Client: The target is an osmotin/thaumatin-like protein from Cantharellales, possibly a single domain of it: MFSLQKLAVSALLFVGSASAAHTFNLVNRCGSGVPLLVHNWGRTPYTGAQPGTVGAGQTRTLTMPDGWNGRICHNVGGCGNSCYGSCSMTEFNLDTGDFYTPQAYDISNIQGYTIAQSISVANDGGCQSVTCRAANCPCSQAYPIGDLSGCGNDSPVRACGAGAKAFTITCC

My starting design is a 63-residue minibinder: MMDRVFFIFKELYPDLSNEEVDELVEVFFEESGGEDSPTLAKAMKDSEKFVEFIKKFYERYKQ

Backbone model:
Amino acid sequence: MFSLQKLAVSALLFVGSASAAHTFNLVNRCGSGVPLLVHNWGRTPYTGAQPGTVGAGQTRTLTMPDGWNGRICHNVGGCGNSCYGSCSMTEFNLDTGDFYTPQAYDISNIQGYTIAQSISVANDGGCQSVTCRAANCPCSQAYPIGDLSGCGNDSPVRACGAGAKAFTITCC
Amino acid sequence: MMDRVFFIFKELYPDLSNEEVDELVEVFFEESGGEDSPTLAKAMKDSEKFVEFIKKFYERYKQ
């Protein structure tokens, strides 16, 4: 009833961490560092380290949980340290059950445009990409500044099937 | 998706804090998705109808 049992009980109390569901490669192709901030919208939250500033030409890899609903904003200018304000963001609702499609993602400039970006999915060709390189990119590629309409039939929201995805989110 | 709903709440109810609107957006999709997702998808295509859909949600939420 001594040290070995105490060690065994301690080992059994180490419940495994949440399983990884989606890989996010944050790729900065800009000529300067890009500060990125992950913000949760509910469901299963991301609780890992914030990406911080991704240096010019660098890549930062995150693991987002199964059932993640959230966004990644450019933590610059009008957004400050919280994703609230005038900046571009990427949004993700992944295997949550909130939508009729298992994966849903988009680029949003509704609150402002900051840095050109794209979303692609490396491991699933059925997941269409989006790219927006200017504040006036087509509504089919990103929600424009101040949009209430959702772009109608030209919606920037991409959708694809369930299961773990390898997202690439590229700045510039 | 969520940012559009966030923006609409901020426009309709400017006295709500960002944190209060975040909670509303979270609850909005949790309650309006699933079995009601076809109704939500149809409403989201028309800006006036979608704003009214969000107003009705907020009136229920306040109760």

Where does it sit?

Consultant: Against a group of strands and their surrounding loops. The binder's first residues meet target R71, E91 and the loop around L148. Its second helix lies by target W41 and Y84, and its third reaches target Y100. All structures and binding effects here are computed predictions, not laboratory measurements. Each variant is compared with the template, the best design so far.

Client: Is the F7H, V25Y, S47I variant a stronger or weaker binder than the template?

Consultant: Weaker, by prediction. In helix 1, F7 lies against target I110, G146 and L148, whereas the more polar histidine keeps I110 and shifts to Q111. Y25 still meets target W41, and I47 adds target L148. Poorer hydrophobic cover at position 7 may be the cost, though the substitutions aren't separated.

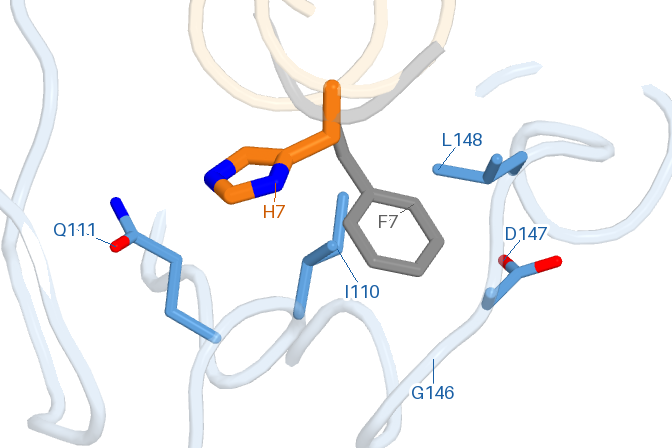
F7H near target I110, Q111 and L148, with the old side chain gray, the new one orange and target residues blue. The close-ups each come from a single predicted structure, whose polar contacts are dashed; the discussion ignores those that don't recur across predictions.

Client: Do N18D and E19D push affinity up or down?

Consultant: Down sharply, in the model. In helix 2, N18 rests on target Y84, which aspartate only grazes, perhaps because a charge suits an aromatic face poorly. Position 19 hardly reaches the target either way. Binder M1 also loses its backbone hydrogen bond to target D106.

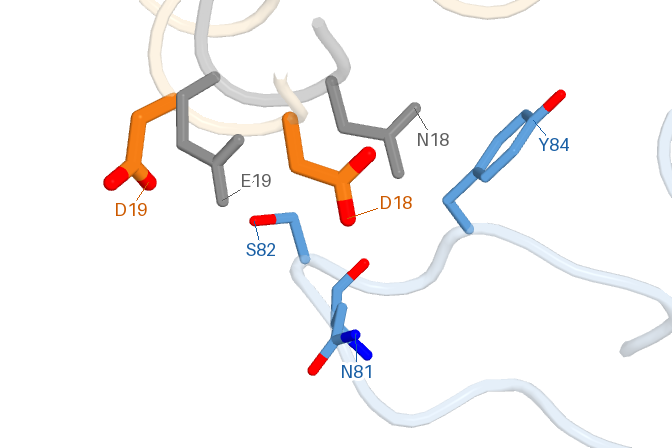
N18D and E19D beside target S82 and Y84.

Client: What's the verdict on M2Q with E30A?

Consultant: Favorable: stronger predicted binding, so this becomes the template. Q2 keeps methionine's contact with target W41 and backbone bond to E91, and adds hydrogen bonds to target N69 and the F92 backbone. A30 gives up most of its contact with target R43. The amide's new bonds are the likelier benefit.

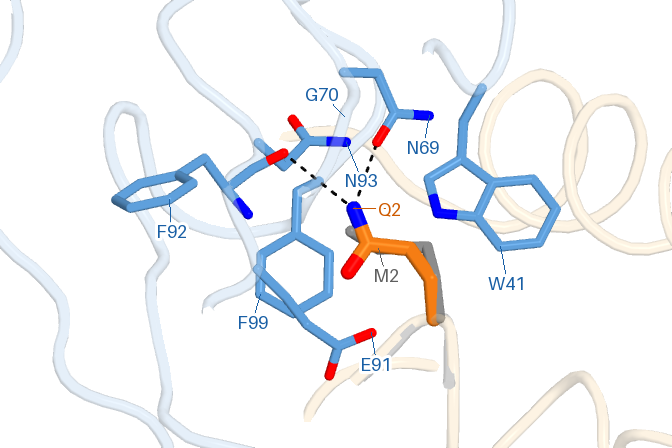
M2Q among target W41, N69, E91 and F92.

Client: Is complex formation favored or disfavored by R4H, E26Q and A30L?

Consultant: Strongly disfavored, the model says. In this template, R4 forms a salt bridge with target D154 and bonds to the target backbone at L148 and S149. Histidine bonds to L148 and G150 but loses the bridge, plausibly being too short and mostly uncharged. Q26 loses target G42, while L30 gains target R43.

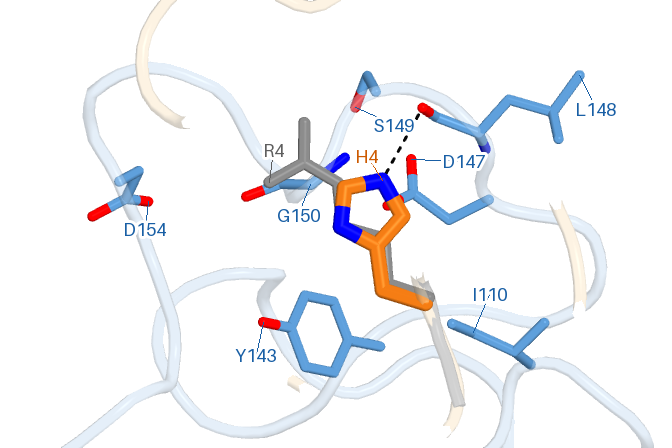
R4H by target L148, S149, G150 and D154.

Client: Stronger or weaker with L12V, E31D and A41H?

Consultant: Predicted stronger, and all three are carried forward. In helix 3, H41 keeps alanine's contact with target Y100 and adds a hydrogen bond, a possible source of the gain. V12 stays off the interface and D31 only brushes target D98. Nearby, binder S32 gains a bond to that residue's backbone, and binder L40 meets target F99.

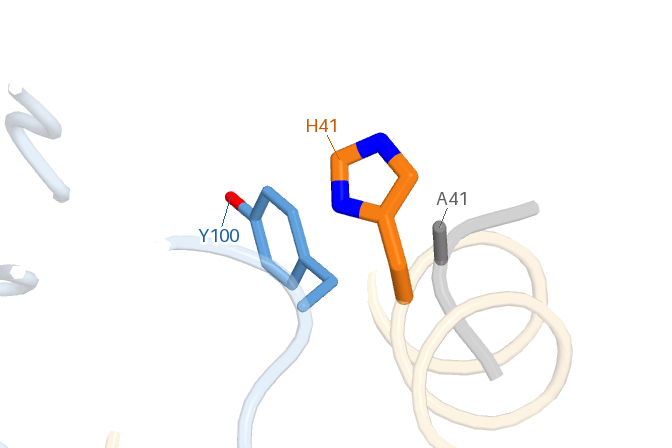
A41H next to target Y100.

Client: Which way do Q2M, R4H and F6A move affinity?

Consultant: Far down, as modelled. Methionine cannot make glutamine's side-chain bonds to target N69 and F92, H4 again lacks the bridge to target D154, and A6 leaves target Y84 largely uncovered. Any of these losses could contribute.

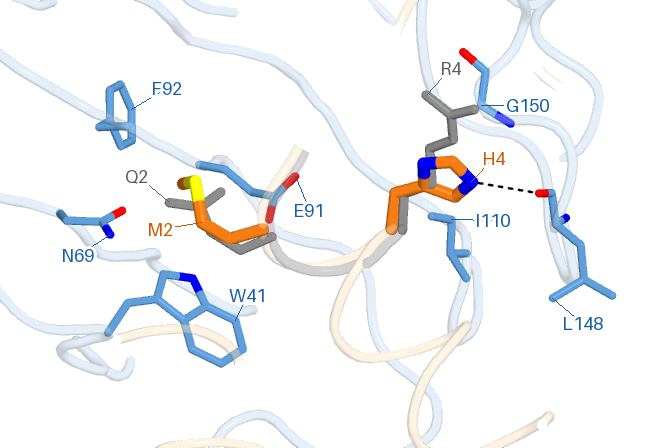
R4H and Q2M with target N69, E91, F92, L148 and G150.

Client: Your verdict on E26F and S47A?

Consultant: Very unfavorable: much weaker predicted binding. F26 keeps glutamate's contacts with target W41 and G42 and adds R43, so more contact need not help. In the binder's loop, A47 keeps target S149 but loses G152. Binder R4 also slips off target Y143.

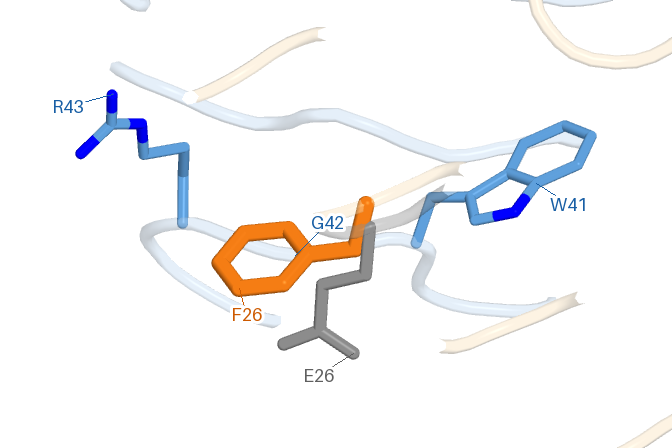
E26F against target W41, G42 and R43.

Client: Do A30E and S32T favor or disfavor the complex?

Consultant: They are predicted to disfavor it. E30 leans on target R43 but loses the backbone hydrogen bond A30 makes to it. T32 loses serine's bond to the target D98 backbone, perhaps because a branched side chain fits this binder loop less well.

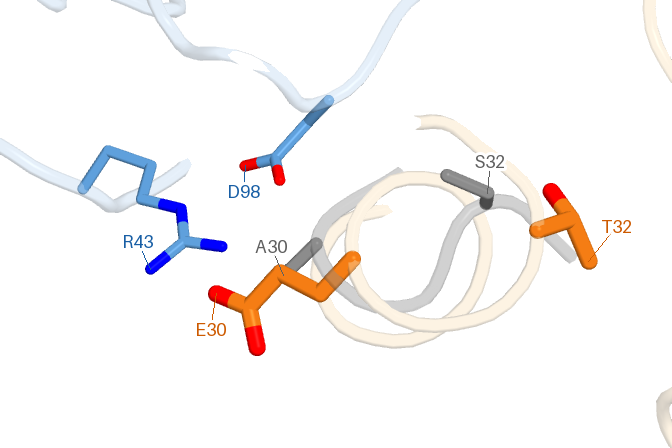
A30E and S32T near target R43 and D98.

Client: Is the A30E, T39A, S47Q variant stronger or weaker?

Consultant: Weaker, the model suggests. E30 now bonds to the target R43 backbone, and binder position 39 stays off the interface. Q47 trades target G152 for L148, while binder S32 and K45 lose bonds to the target backbone at D98 and N153. The longer residue at 47 may unsettle its surroundings.

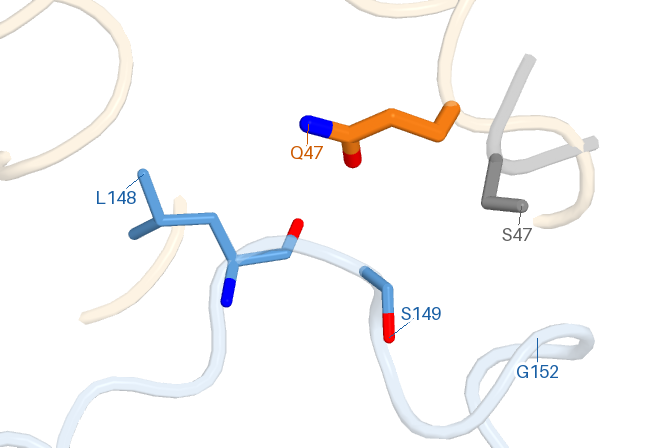
S47Q beside target L148, S149 and G152.

Client: Does affinity go up or down with R4F and F6D?

Consultant: Steeply down, by prediction, and the model cannot place the binder reliably, so there are no new contacts to read. Chemically, phenylalanine cannot reproduce arginine's bridge to target D154, and aspartate offers no ring to cover target Y84.

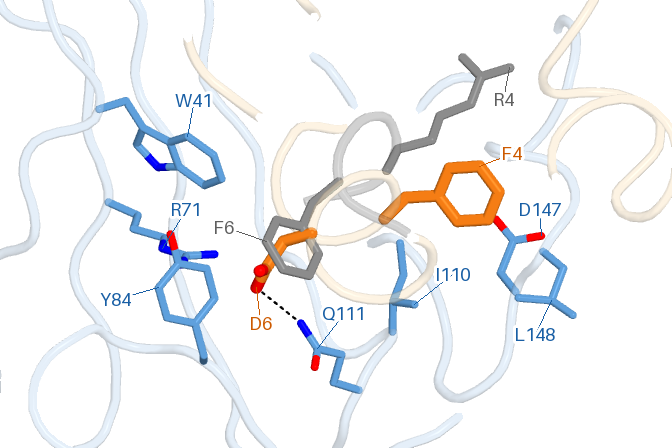
R4F and F6D with target Y84, I110 and L148.

Client: What's the binding verdict on I8L, E11P and E26A?

Consultant: Unfavorable, with a large predicted loss. L8 keeps isoleucine's contact with target L148, but P11 loses the one glutamate makes there. A26 draws back from target W41 and G42. Proline may distort helix 1, since it lacks a backbone hydrogen-bond donor.

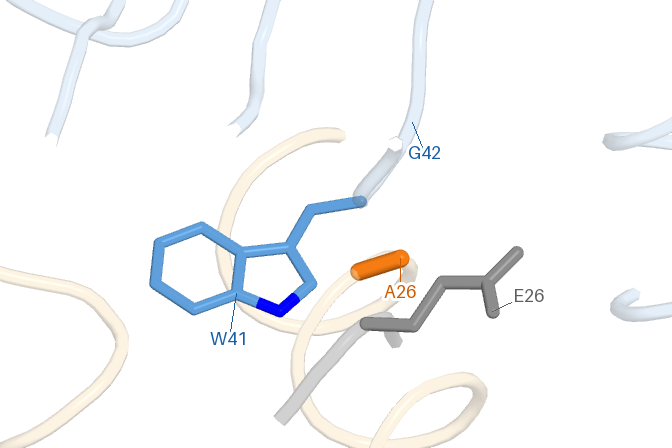
E26A near target W41 and G42.

Client: Is the complex favored or disfavored by F6Y, F29Q and H41G?

Consultant: Heavily disfavored in the prediction. Y6 keeps target Y84 and adds W41 and Q111. However, Q29 leaves target F99 for D98, and G41 loses histidine's hold on target Y100. Giving up both of those aromatic partners probably outweighs any gain.

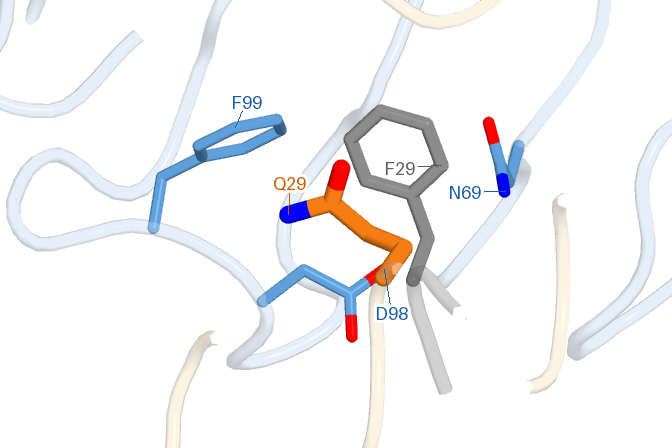
F29Q by target D98 and F99.

Client: Do R4L and S32D make a stronger or weaker binder?

Consultant: Much weaker, as computed. Leucine still lies against target Y143, L148 and G150 but makes none of arginine's polar bonds, suggesting that filling the space is not enough. D32 loses the bond to target D98 and puts one acid near another.

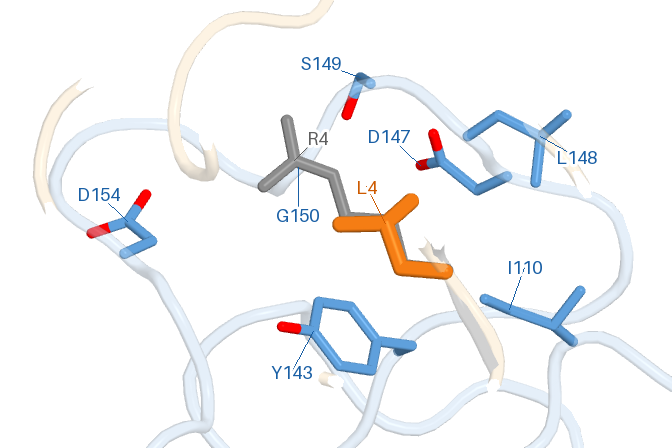
R4L among target Y143, L148, G150 and D154.

Client: I'd welcome your opinion on whether E26G with A30E moves affinity up or down.

Consultant: Up, in the model, making this the template. G26 nearly lets go of target W41 and G42, while E30 now touches target G42 and R43 and bonds to the R43 backbone. Binder S47 gains a backbone bond with target G152. Both earlier A30E variants kept E26 and ranked lower, so removing that side chain may make room for E30 or ease repulsion between the two acids. Their other substitutions leave this uncertain.

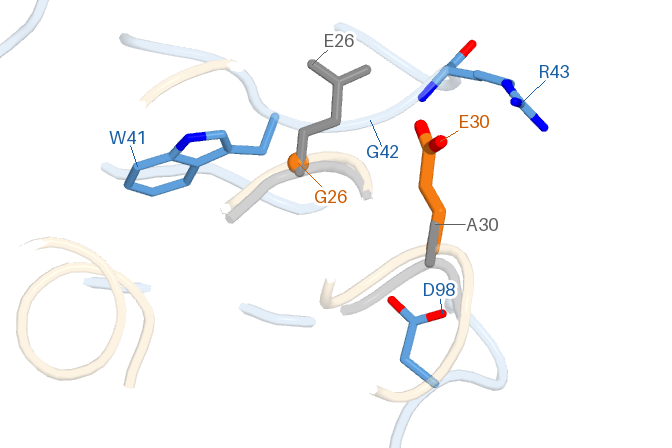
A30E and E26G beside target W41, G42 and R43.

Client: And the verdict on F7L with M44F?

Consultant: Unfavorable: far weaker predicted binding. L7 keeps target I110, Q111 and L148 but loses Y84, which the phenyl ring reaches in this template. In helix 3, F44 meets target F99 as methionine does. Binder R4 loses its bridge to target D154, so the change may spread along helix 1.

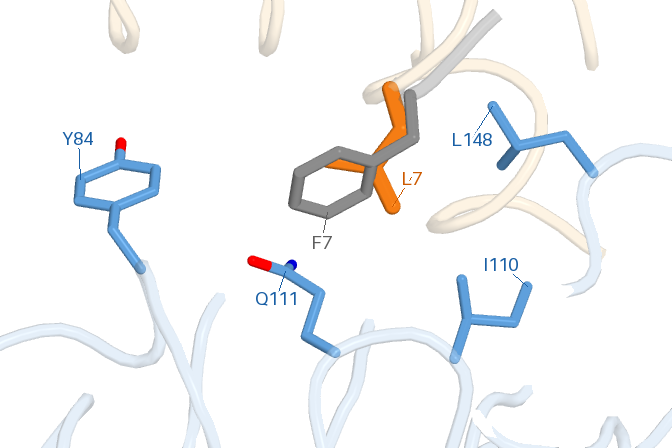
F7L among target Y84, I110, Q111 and L148.

Client: Is formation favored or disfavored by N18Y and K45D?

Consultant: Greatly disfavored, the model indicates. Y18 retains asparagine's contact with target Y84. D45 mostly loses lysine's contact with target N153 and brings negative charge near target D154. Binder S47 loses its bonds to target G152, so repulsion may be pushing this region away.

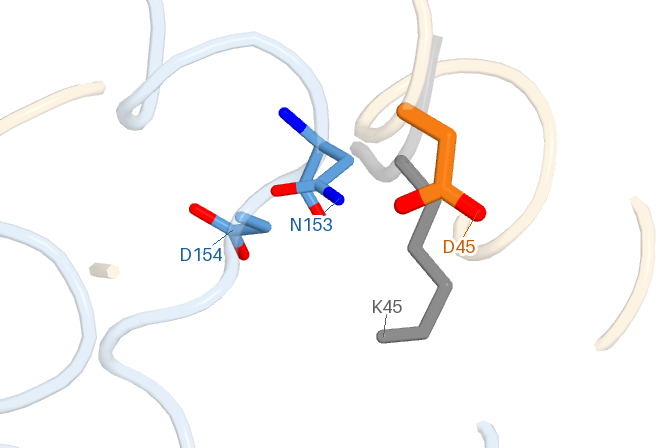
K45D near target N153 and D154.

Client: Stronger or weaker with F6A, E30K and K45R?

Consultant: Predicted weaker. A6 largely vacates target Y84, and R45 only skims target N153. K30 loses glutamate's bond to the target R43 backbone and sets a positive charge beside that arginine, probably a poor match.

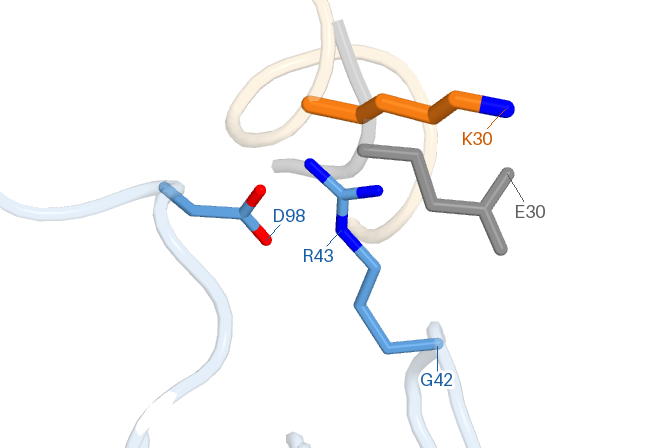
E30K next to target G42 and R43.

Client: Which design is best overall?

Consultant: The template carrying M2Q, L12V, E26G, E31D and A41H, with E30 restored. It is predicted to bind far better than the start, with a confidently modelled interface: MQDRVFFIFKEVYPDLSNEEVDELVGVFFEDSGGEDSPTLHKAMKDSEKFVEFIKKFYERYKQ

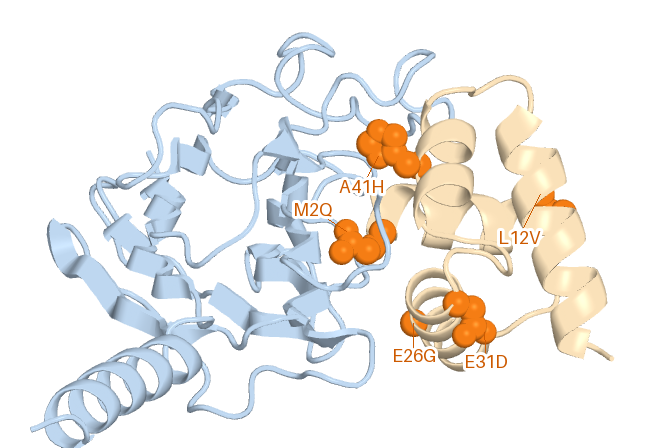
The final complex, with the target pale blue, the binder pale orange and side chains that differ from the start as orange spheres.

Client: So what does this target want from a binder?

Consultant: The predictions favor a firmly anchored N-terminus, though every variant combines substitutions, so individual roles are inferred. Binder M1, Q2 and D3 all make backbone bonds to target E91. Position 2 suits an amide that reaches target N69 and F92, D3 pairs with target R71, and position 4 suits arginine, bonding to the target's L148 loop and D154.

Phenylalanines are favored at binder 6 and 7, around target Y84 and I110, and at 29, against target F99. Histidine at 41 suits target Y100. Small serines at 32 and 47 bond to the target backbone, N18 rests on target Y84, and K45 meets target N153. Glutamate at 30, beside target R43, is favored in the company of glycine at 26.

The predictions argue against replacing R4, shrinking the aromatic side chains, or putting proline within helix 1. They also discourage like charges: acids at binder 32 or 45, near target D98 and D154, and lysine at 30, beside target R43.